# Reading a nanobody interface, side chain by side chain

The target was an Immunity protein 30 domain-containing protein from Bacillales.

Target sequence: MDFSKFDELPDSLSKDTLEKYFNQIVDIYESAKDNVNYIELLEAIYQLSERQWHTYKILDDKIKHKIDTLIKNILDVNSYDLIDNATSIIAYLGLPESFKALQEMIKENPSEEVRELIEETIEELEGNVENPYSGLE

Starting nanobody, numbered sequentially along its chain: EVQLVESGGGVVQPGGSLRLSCAASGFTFRNKAMSWVRQAPGKGPEWVSRITSAGEATYYADSVKGRFTISRDNSKNTLYLQMNSLRPEDTALYYCARWQPFKTTIRSSSQGTLVTVSS

Every structure and every effect on binding here is a computed prediction, plausible perhaps, but not measured.

## The Glu120 edge

The first candidate, R107Y, left predicted affinity about the same. The binder's Arg107 had rested against the target's Glu120 and formed a salt bridge with it, whereas tyrosine found no lasting partner. That charge pair seemed dispensable, and the starting sequence remained the working design.

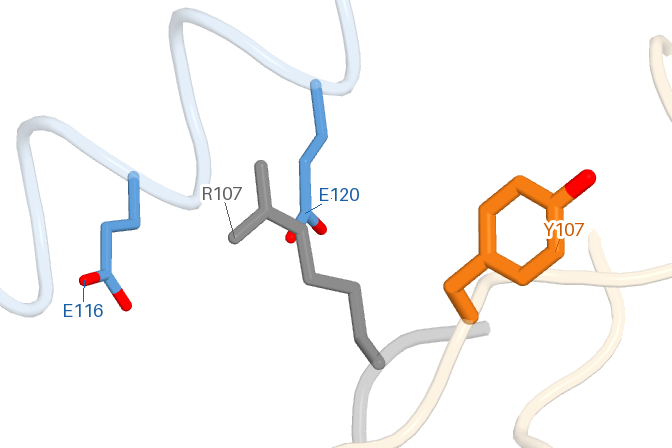
R107Y beside Glu116 and Glu120, with the old side chain in gray, the new one in orange and target residues in blue. The close-ups each come from a single predicted structure, whose polar contacts are dashed; the text goes by what most predictions agree on, which may be fewer bonds.

## Around Asp11 and Glu50

T52E was expected to weaken the complex. The binder's Thr52 had hydrogen-bonded to the target's Asp11. Glutamate bonded to the target's His54 instead and brought its negative charge near Glu50, while the binder's Arg50 lost its hold on target residues Trp53 and His54. Repulsion probably contributed, and threonine stayed.

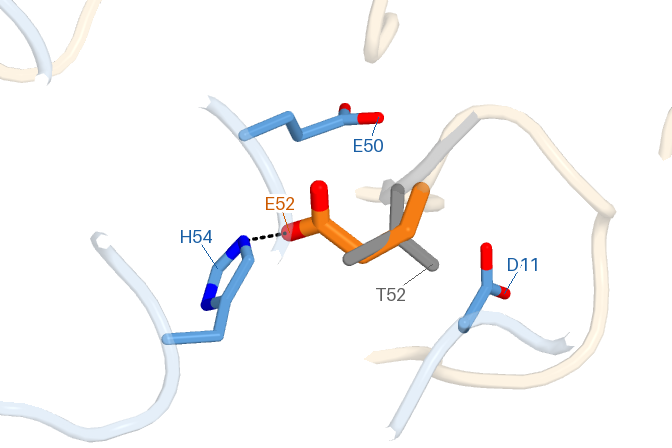
T52E among the target's Asp11, Glu50 and His54.

S53Y appeared to impair predicted binding severely. The binder's Ser53 had hydrogen-bonded to the target's Glu50 through both backbone and side chain. With tyrosine there, the nanobody could not be placed reliably, so crowding by the large ring was only a possible explanation. The mutation was dropped.

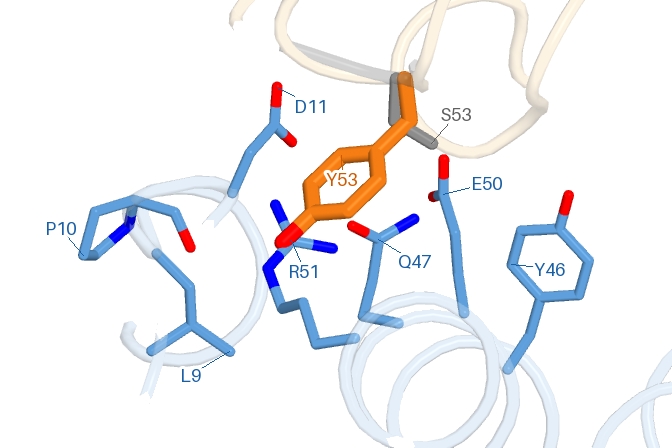
S53Y laid onto the earlier design's pose, near the target's Asp11, Gln47, Glu50 and Arg51.

For S53Y together with E56D, predicted binding moved sharply downward. In the working design, Ser53 bonded to the target's Glu50, and Glu56 to the target's Asp11. This candidate again lacked a trustworthy binding arrangement and was set aside. The shorter acid did not rescue the tyrosine, though its own effect remained unknown.

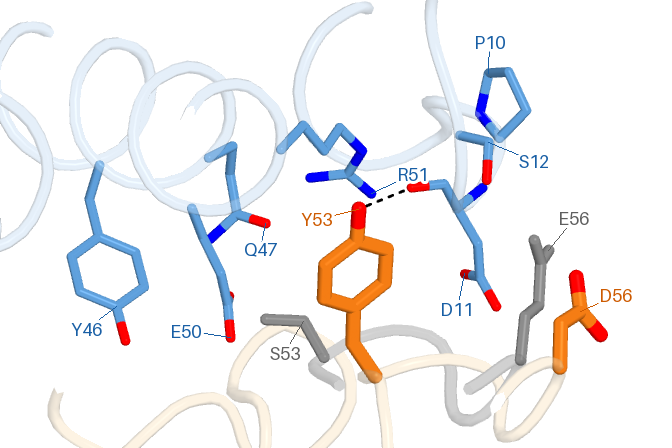
S53Y and E56D near the target's Asp11, Ser12, Glu50 and Arg51.

## The Asp7 patch and the Glu124 helix

Pairing N31R with F102G raised predicted affinity, and both entered the working design. The binder's Asn31 had engaged the target's Gln47. Arginine kept the backbone hydrogen bond and packing there and added salt bridges to the target's Asp7 and Glu43.

Glycine at 102 gave up phenylalanine's packing against the target's Leu125, Asn128 and Pro132 and only grazed Glu124, while the binder's Gln100 gained a hydrogen bond and packing with the target's Ser88. New charge pairs or a more flexible loop could have helped, but this candidate could not separate them.

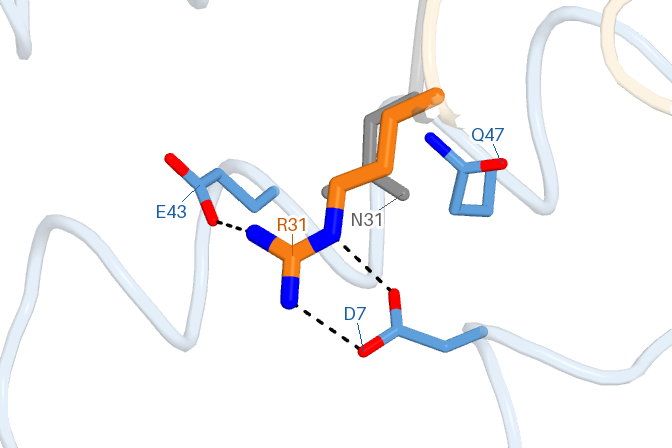
N31R with the target's Asp7, Glu43 and Gln47.

K103R was expected to strengthen the complex and was carried forward. The binder's Lys103 had formed salt bridges with the target's Glu120 and Glu124 and leaned against the latter. Arginine showed only the Glu124 bridge in this candidate. Its broad charged group can pair well with a carboxylate, but the contacts did not explain the gain.

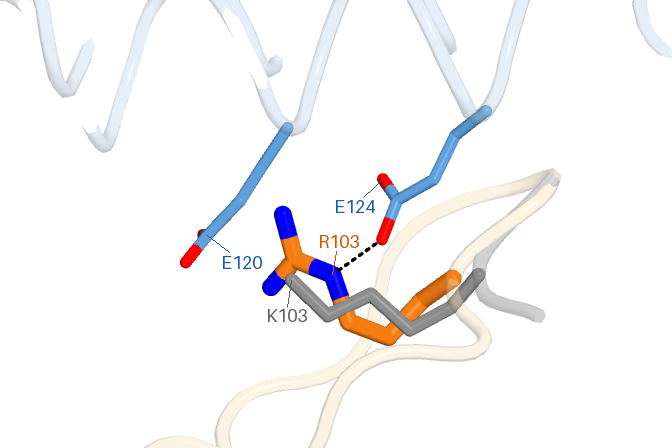
K103R beside the target's Glu120 and Glu124.

## Beside Asp11 and His54

E56R appeared to impair modelled binding, so glutamate stayed. The binder's Glu56 had sat close to the like charge of the target's Asp11, yet its side chain also hydrogen-bonded to that residue's backbone. Arginine lost this bond without forming a salt bridge, and the binder's Thr52 let go of Asp11 too. The local hydrogen bonds seemed to matter more than matching charges.

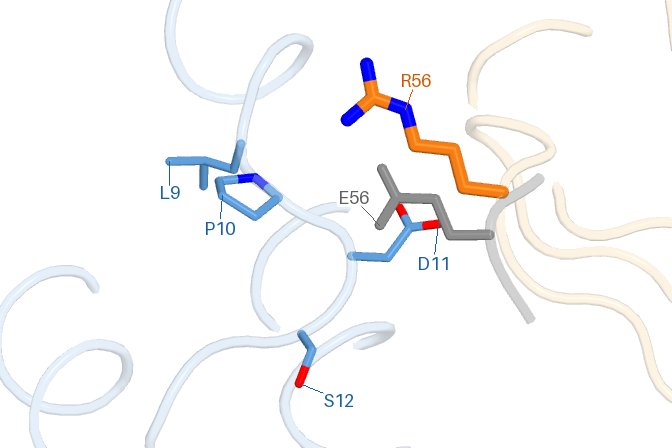
E56R against the target loop from Leu9 to Ser12.

With Y59R and G102A combined, the predicted direction was downward, and neither was kept. Binder position 59 traded ring packing against the target's His54 for a hydrogen bond to its Tyr56, and the binder's Arg50 lost its bond to His54. Alanine at 102 merely brushed the target's Glu124 and Leu125. A looser grip on His54 was a plausible cause, though either mutation could have been responsible.

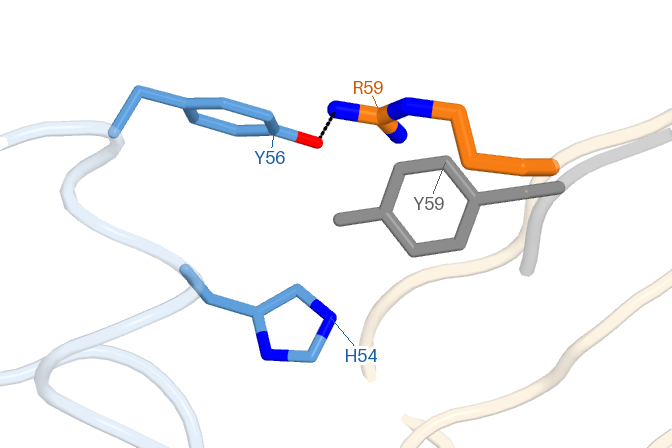
Y59R near the target's His54 and Tyr56.

## The Glu43 and Asp84 helices

R31N, a return to the starting residue, kept predicted affinity roughly level. Arginine's salt bridges to the target's Asp7 and Glu43 gave way to hydrogen bonds with Tyr46, Gln47 and Asn85. The binder's Arg30 and Lys32 gained bridges to the target's Glu43 and Asp84, respectively, perhaps compensating. Arg31 stayed, but the tie hinted that F102G had mattered more in their earlier pairing.

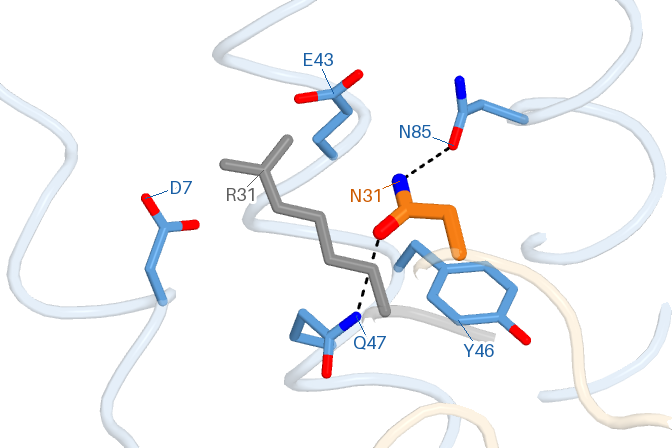
R31N among the target's Asp7, Glu43, Tyr46, Gln47 and Asn85.

R98N was expected to weaken the complex greatly and was rejected. The binder's Arg98 had formed a salt bridge with the target's Asp84, while the shorter, neutral asparagine made no consistent contact. The binder's Gln100 also slipped off the target's Tyr92. Unlike position 107, this site seemed to depend on a long, positive side chain.

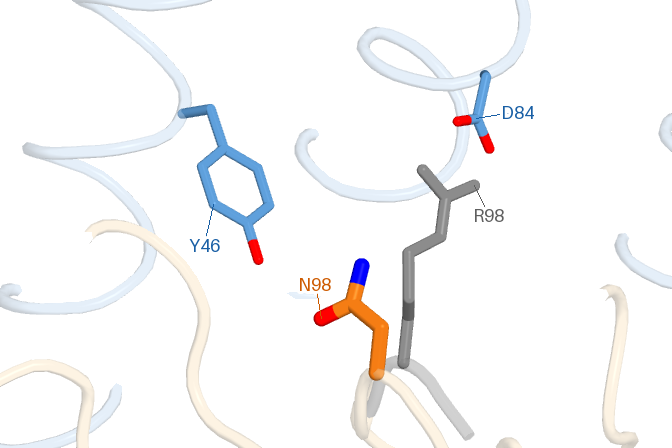
R98N with the target's Tyr46 and Asp84.

For R31K plus S53G, predicted binding went down, and the working design stood. Lysine preserved arginine's salt bridges to the target's Asp7 and Glu43, although the binder's Arg30 lost its own to Asp7. Glycine forfeited serine's hydrogen bonds to the target's Glu50. That looked like the costlier change, but neither mutation was tested alone.

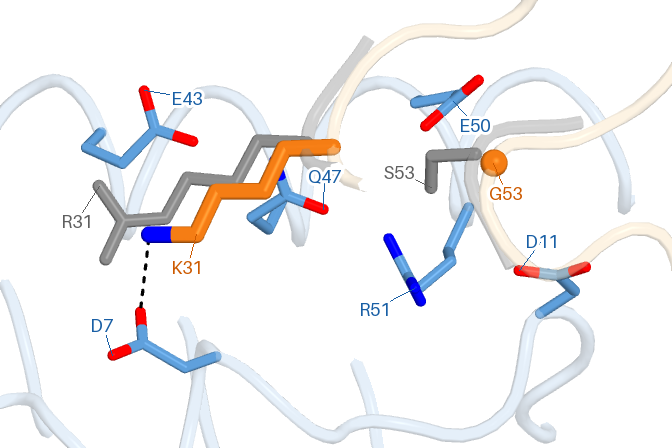
R31K and S53G near the target's Asp7, Asp11, Glu43 and Glu50.

## From Ser88 to Pro132

Together, Q100N and G102R lowered predicted affinity and were discarded. The binder's Gln100 had hydrogen-bonded to the target's Ser88 and nestled against Tyr92; asparagine bonded to the target's Glu124 instead. Arg102 reached much further than glycine, bonding to the target backbone at Ala91, Asn128 and Val129, but the binder's Thr104 lost its backbone bond to Glu124. The new contacts apparently did not repay what was displaced.

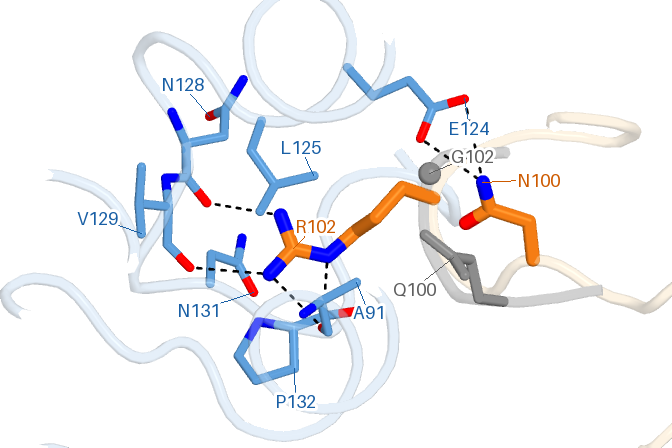
G102R and Q100N near the target's Ala91, Glu124, Leu125, Asn128, Val129 and Pro132.

## The Glu50 helix and the Asp11 loop

R50Y with S53Y was expected to leave the complex far weaker, and neither was adopted. The binder's Tyr50 engaged the target's Glu50 and His54 but lacked arginine's packing against Trp53. The binder's Tyr53 met the target's Arg51 in place of Glu50, and the binder's Gly55 lost its backbone bond to the target's Asp11. The result matched the other Tyr53 candidates, leaving the effect of R50Y unresolved.

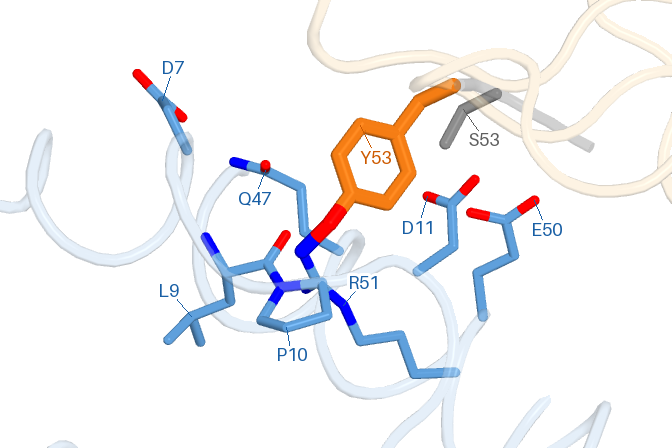
S53Y near the target's Asp11, Gln47, Glu50 and Arg51.

G55N appeared to have little effect on computed binding. The backbone of the binder's Gly55 had hydrogen-bonded to the target's Asp11, which asparagine only skimmed, and the binder's Thr52 came away from the target's His54. Neighbouring bonds to Asp11 may have cushioned the loss. The working design kept glycine.

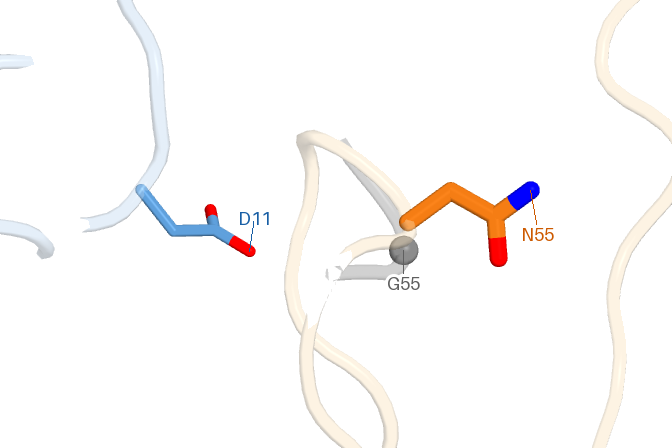
G55N beside the target's Asp11.

With A33I, the binding prediction pointed steeply downward, so alanine remained. The binder's Ala33 had sat in only light contact with the target's Tyr46, Glu50 and Tyr92. Isoleucine pressed against Glu50 and Tyr92, while the binder lost Arg50's hydrogen bond to His54 and Ser53's backbone bond to Glu50. The branched side chain probably acted as a wedge where there was little room.

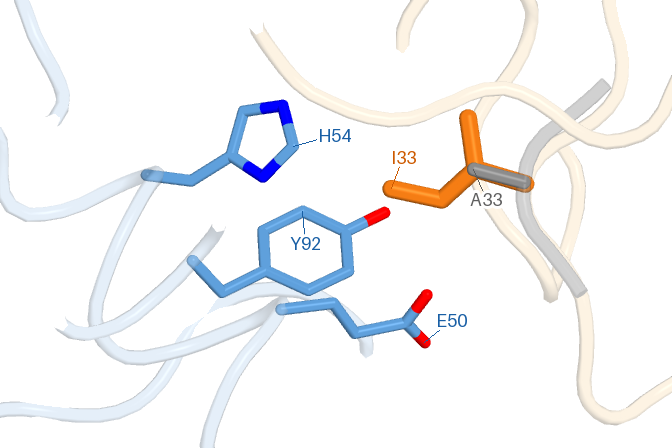
A33I among the target's Glu50, His54 and Tyr92.

A57L raised predicted affinity and joined the working design. The binder's Ala57 had scarcely reached the target's Asp11, whereas leucine settled against both Asp11 and His54 with no contacts lost elsewhere. In contrast to position 33, there seemed to be space here for a larger nonpolar side chain.

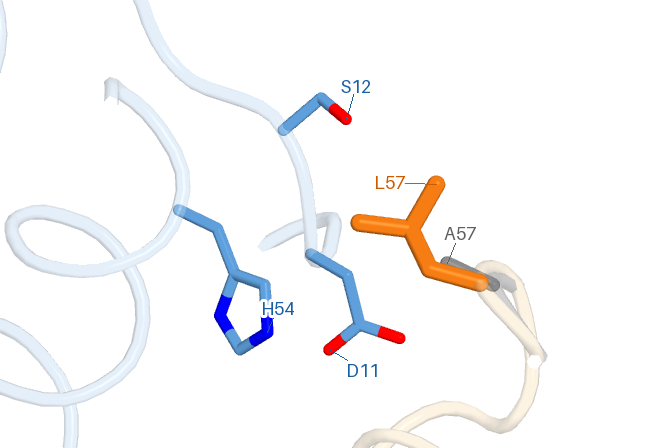
A57L with the target's Asp11, Ser12 and His54.

## The interface as a whole

The best design in the series carried N31R, A57L, F102G and K103R. Its predicted binding ranked far above that of the start, and its interface was modelled with confidence.

Final sequence: EVQLVESGGGVVQPGGSLRLSCAASGFTFRRKAMSWVRQAPGKGPEWVSRITSAGELTYYADSVKGRFTISRDNSKNTLYLQMNSLRPEDTALYYCARWQPGRTTIRSSSQGTLVTVSS

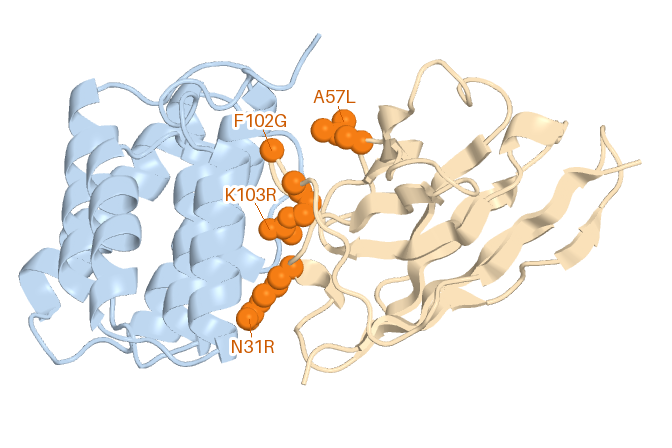
The whole final complex, with the target in pale blue, the binder in pale orange and side chains that differ from the start as orange spheres.

The predictions favored a binder that met this acidic surface with well-placed positive charges. The clearest need was Arg98 opposite the target's Asp84. Arginine also outranked lysine at 103, where the final design bridged to the target's Glu120 and Glu124. Binder positions 31 and 107 were more forgiving, each tolerating a neutral replacement.

Around the target's Asp11 and Glu50, the predictions favored hydrogen bonding from the binder's Thr52, Ser53 and Glu56, with Leu57 adding packing alongside. The binder's Trp99 and Pro101 lay against the target's Trp53 and Tyr92, though neither was varied. Keeping Tyr59 and Gln100 in the binder, with glycine at 102, was also favored, on the less direct evidence of paired mutations.

The changes to avoid, by these predictions, were bulk at binder positions 33 and 53, glutamate at 52, arginine at 56 and the loss of Arg98. A larger side chain was most promising where it added contact and left its neighbours' hydrogen bonds intact.